# Designing a minibinder against a DUF4252 protein

The target is a DUF4252 domain-containing protein from Bacteroidota, possibly just one domain of it. Its binding site spans several strands, their neighboring loops and one side of a helix.

Target sequence: MRYFVAACVLGVIALSCHNENELESYVPLNLMEYGVPLTILAPDSAEVKTMDMGFMKDVTVKKDPDYYVQIYASEATTRDVAKVLAEQLAEVKNGRYFKAIVREEPAGFIYQTAVDSSNTNYGFRYVRIQGDNEFIFQTGLIGTFTLDEVERMYKAVQGTE

Starting binder, 63 residues with two helices at the interface: MDEAEEKAEKDFEEYFEQHRDEGDDLDPATLLLAADNFPQVYKFMLKKLKESIRRERRRRRRR

All structures and binding outcomes here are computed predictions, and none comes from an experiment. Each mutant is built on and compared with the baseline, the best design so far. Residues belong to the binder unless marked as the target's.

## Helix 2 and its neighbors

What happens with Y15I in helix 1 plus L33Q, F38M and R59G in helix 2?

Prediction: The modelled interaction gets weaker, and the mutant cannot be placed reliably. In the baseline, Y15 hydrogen-bonds to target D58, Q70 and Y72, L33 rests on target Y97 and V115, F38 covers target L141 and I142, and R59 pairs with target E75. Any of the changes could be responsible.

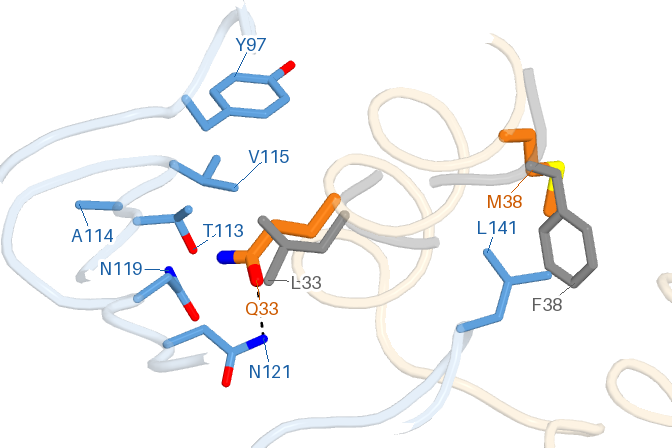
L33Q and F38M with target Y97, V115 and L141, showing old side chains in gray, new ones in orange and target residues in blue. Here and below, any dashes link polar atoms that lie close in one sampled model; the text follows the consensus of the predictions, so the two can differ.

How do K7L in helix 1 and F44Y in helix 2 fare?

Prediction: They strengthen the modelled interaction, and both enter the baseline. Position 7 has no lasting contact before or after. Y44 keeps the ring's packing against target M56, Y72 and I136 while adding hydrogen bonds to target S74 and E134. The new hydroxyl is a plausible cause, though it is not tested alone.

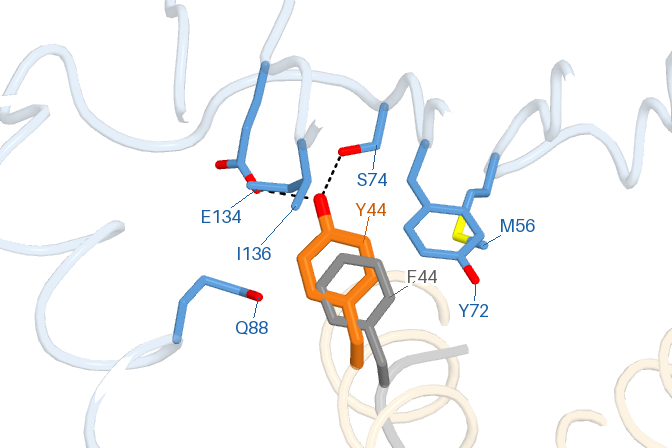
F44Y among target M56, Y72, S74, E134 and I136.

What does Q40R do in the middle of helix 2?

Prediction: Modelled binding weakens. Q40 hydrogen-bonds to target R125 and the backbone of target E91. Arginine still leans on that glutamate but loses these bonds and brings a positive charge close to target R125, which may repel it.

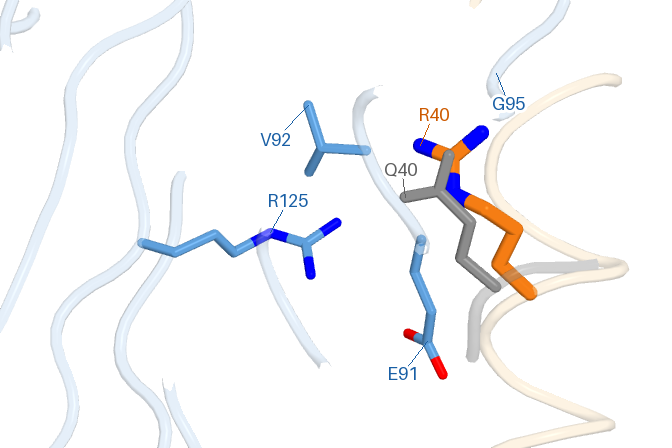
Q40R beside target E91 and R125.

What follows from T30Y and D36L, early in helix 2?

Prediction: The modelled interaction becomes far weaker, with no dependable binding position. T30 lies against target G143 and T144, where tyrosine may be too bulky. D36 hydrogen-bonds to the backbone of target R96 and Y97, which a leucine side chain cannot do. The two effects cannot be separated.

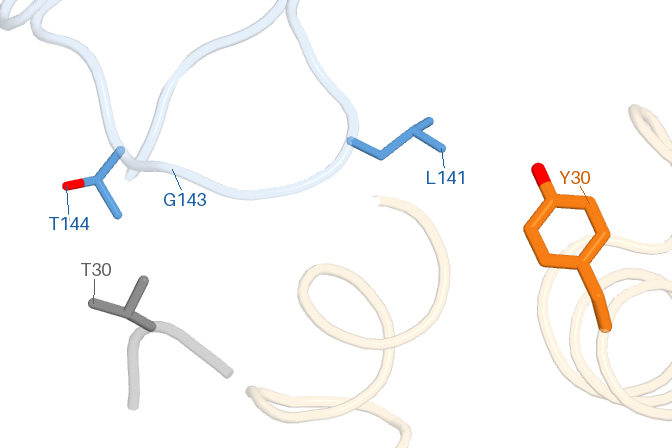
T30Y, laid onto the earlier design's pose, near target L141, G143 and T144.

How does helix 2 respond to Q40N, M45F, K48I and R55H?

Prediction: Modelled binding is much weaker, and the binder's placement is uncertain. The changes shorten Q40, swap flexible M45 for a rigid ring beside target M53, F55 and M56, and replace the residues that form salt bridges with target E134 (K48) and E75 (R55). No single change can be blamed.

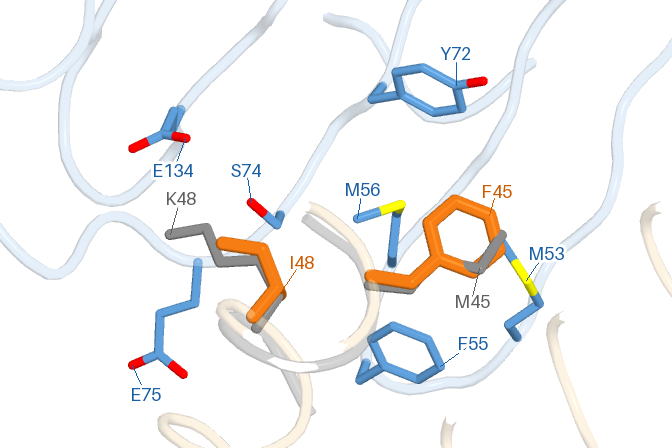
K48I and M45F with target M53, F55, M56, S74 and E134.

And K48Y alone?

Prediction: This change greatly weakens the modelled interaction and leaves no trustworthy pose. K48 lays its carbon chain on target F55, while its tip bonds to target S74, E134 and the E75 backbone. A bulky, uncharged ring probably cannot fill both roles.

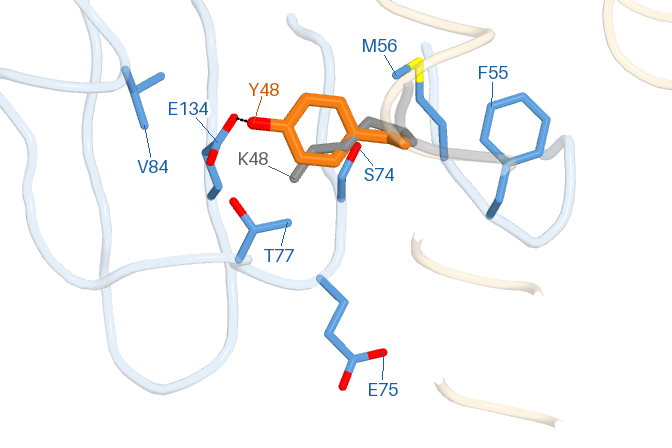
K48Y near target F55, S74, E75 and E134.

## Around the target's methionines

What is the effect of D11A in helix 1?

Prediction: The modelled interaction gets stronger, so A11 is kept. D11 lies against target M53, whereas alanine touches target F55. Removing a charge from this nonpolar patch probably helps, and alanine also suits a helix.

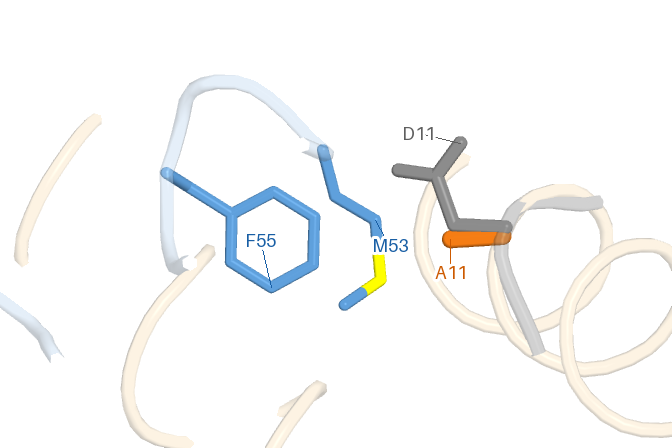
D11A beside target M53 and F55.

What about M45I in helix 2?

Prediction: The result is weaker modelled binding. The shorter, branched isoleucine retains target F55 and M56 but no longer reaches target M53. Y15 also loses its hydrogen bonds to target D58 and Q70, so the cost may extend to helix 1.

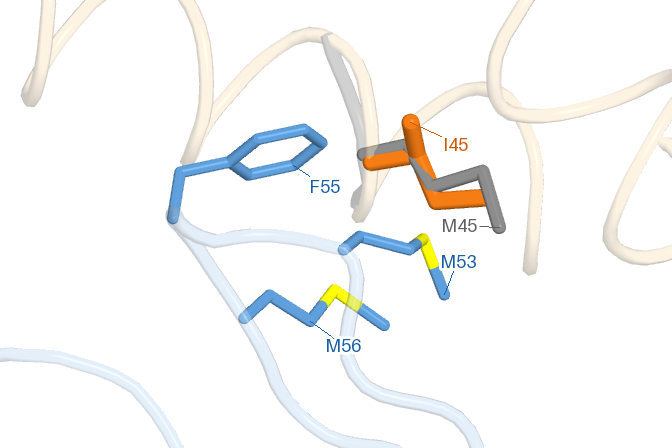
M45I against target M53, F55 and M56.

How does Y15F in helix 1 compare?

Prediction: Modelled binding strengthens, and F15 joins the baseline. Losing the hydroxyl ends this residue's hydrogen bonds to target D58, Q70 and Y72, yet the ring packs against target D58, Y72 and L141. H19 now bonds to target D58, perhaps compensating.

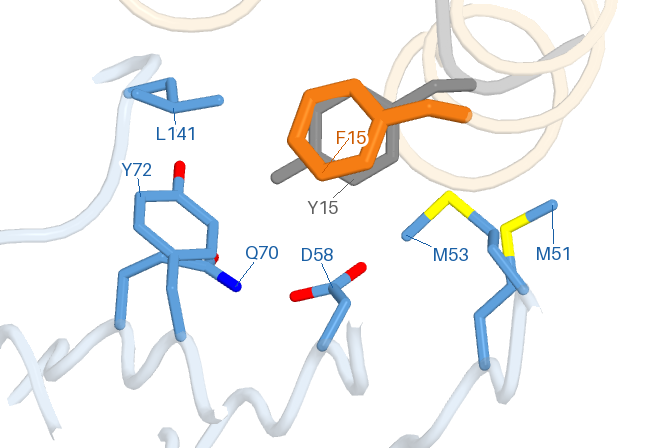
Y15F among target M51, D58, Q70, Y72 and L141.

## The far end of helix 2 and the face of helix 1

What do K47I and E51P do to helix 2?

Prediction: The modelled interaction weakens sharply. I47 gives up lysine's salt bridge with target E87, and P51 only grazes target T77, where glutamate sits snugly. Proline also tends to disrupt helices, but either change could account for the loss.

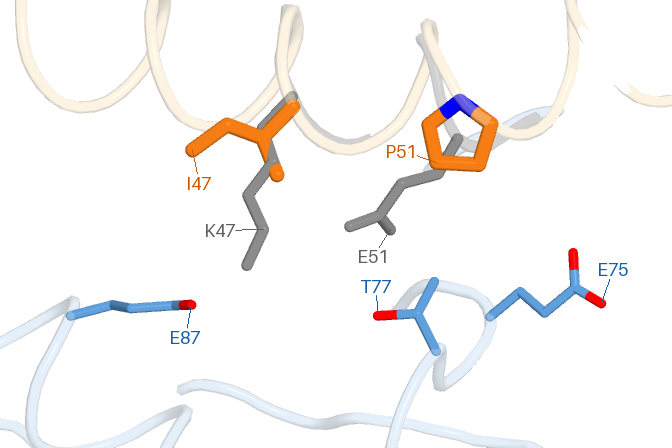
E51P and K47I near target E75, T77 and E87.

What comes of L49A, in the same helix?

Prediction: Modelled binding is essentially unchanged, so the baseline stands. Alanine touches target F55 just as leucine does, suggesting that the extra bulk adds little.

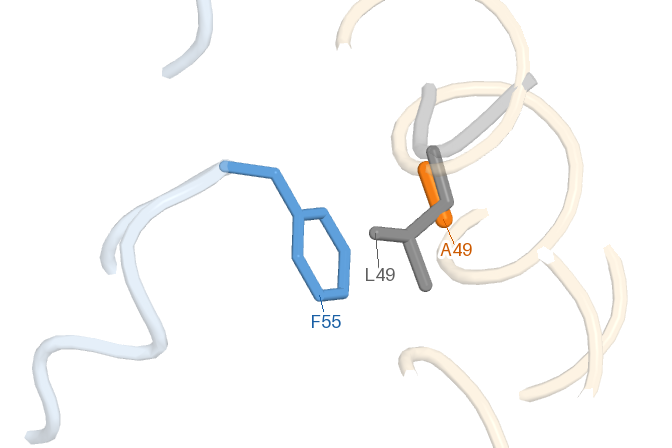
L49A beside target F55.

What if L49A comes with E14D, Q18H and G23L in helix 1?

Prediction: Together they give a stronger modelled interaction, and all are carried forward. D14 and H18 stay against target M51, though position 18 loses its hydrogen bond to the target T50 backbone. L23 reaches target I142, giving nonpolar contact that glycine lacks. Since L49A alone is neutral, the gain probably involves helix 1, but no individual change can be credited.

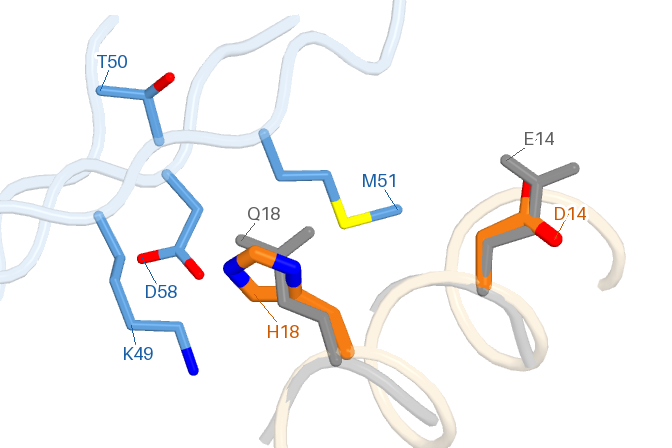
Q18H and E14D near target K49, T50, M51 and D58.

## Along the face of helix 2

What happens when V41A accompanies M45I?

Prediction: The modelled interaction strengthens, and the baseline takes both. A41 keeps target L141 but lets go of target Y72, which F15 now contacts. I45 reaches target M53 as well as F55 and M56. M45I alone is unfavorable in an earlier baseline, so the smaller A41 or the intervening changes may let it fit differently.

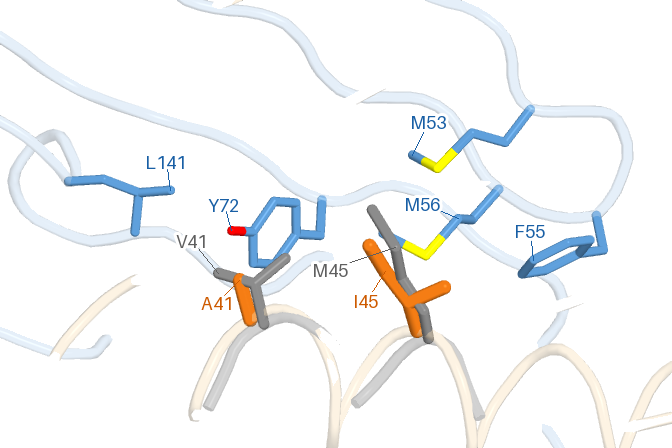
M45I and V41A with target M53, F55, M56, Y72 and L141.

How do A29S and L33I fare at the start of this helix?

Prediction: Modelled binding stays about level, and neither is adopted. S29 adds target V115 to its contact with target N119, while I33 keeps target Y97 and V115 but loses N121. The nonpolar packing largely survives, which may explain the tolerance.

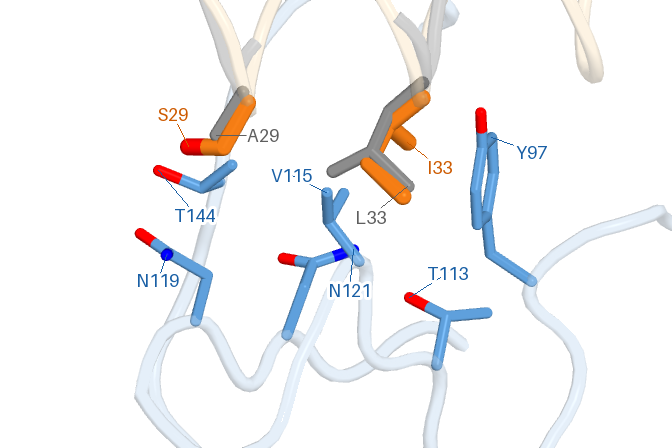
L33I and A29S near target Y97, V115, N119 and N121.

What does T30A do?

Prediction: It makes no appreciable difference to modelled binding, and T30 stays. Both side chains rest on target G143, so threonine's hydroxyl appears dispensable.

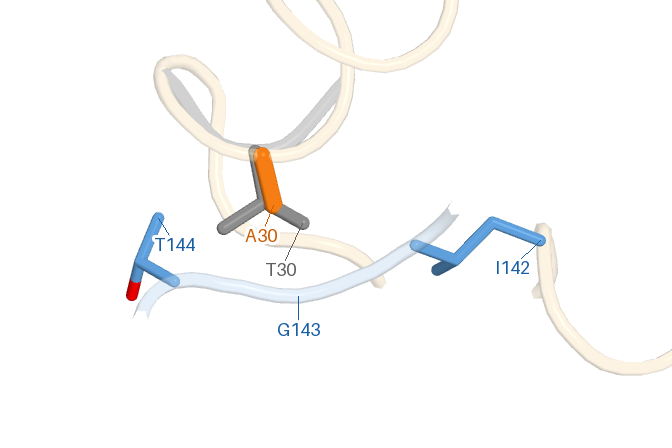
T30A beside target I142, G143 and T144.

What is the result of Q40K with Y44Q?

Prediction: The modelled interaction holds roughly steady, leaving the baseline as it is. K40 still lies on target E91 but loses the hydrogen bonds to its backbone and to target R125. Q44 keeps target M56 and Y72, gives up I136 and E134, and bonds to target Q88. That bond may offset the losses, but the contacts do not settle it.

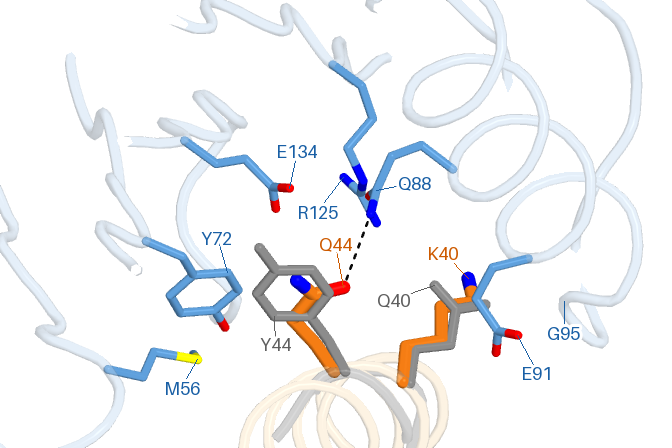
Q40K and Y44Q with target M56, Y72, Q88, E91, R125 and E134.

## What this target wants from a binder

The best design carries K7L, D11A, E14D, Y15F, Q18H, G23L, V41A, F44Y, M45I and L49A. Its modelled interaction is far stronger than the starting binder's, and its interface is predicted with confidence.

Final sequence: MDEAEELAEKAFEDFFEHHRDELDDLDPATLLLAADNFPQAYKYILKKAKESIRRERRRRRRR

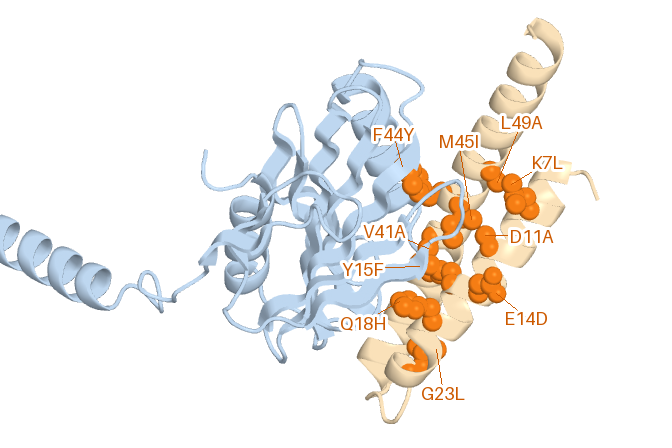
The whole final complex, with the target in pale blue, the binder in pale orange and side chains that differ from the start as orange spheres.

The predictions favor nonpolar cover for target M53, F55 and M56, with alanine at 11 and, alongside A41, isoleucine at 45. They prefer phenylalanine to tyrosine at 15, against target Y72 and L141. L23 and F38 cover target I142, and L32 and L33 meet target Y97 and V115, though none is tested alone. Small residues suffice at 30 and 49.

Among polar contacts, the clearest preference is for lysine at 48, facing target S74 and E134. The favored design also keeps D36 against the target R96 backbone, Q40 by target R125, and salt bridges from K43, K47 and R55 to target E91, E87 and E75. Y44 combines packing with a hydrogen bond, although glutamine is tolerated there alongside K40.

The predictions argue against tyrosine at 48, arginine at 40 and aspartate at 11, and against the pairs T30Y with D36L and K47I with E51P. Position 45 shows why a change is best judged together with its neighbors.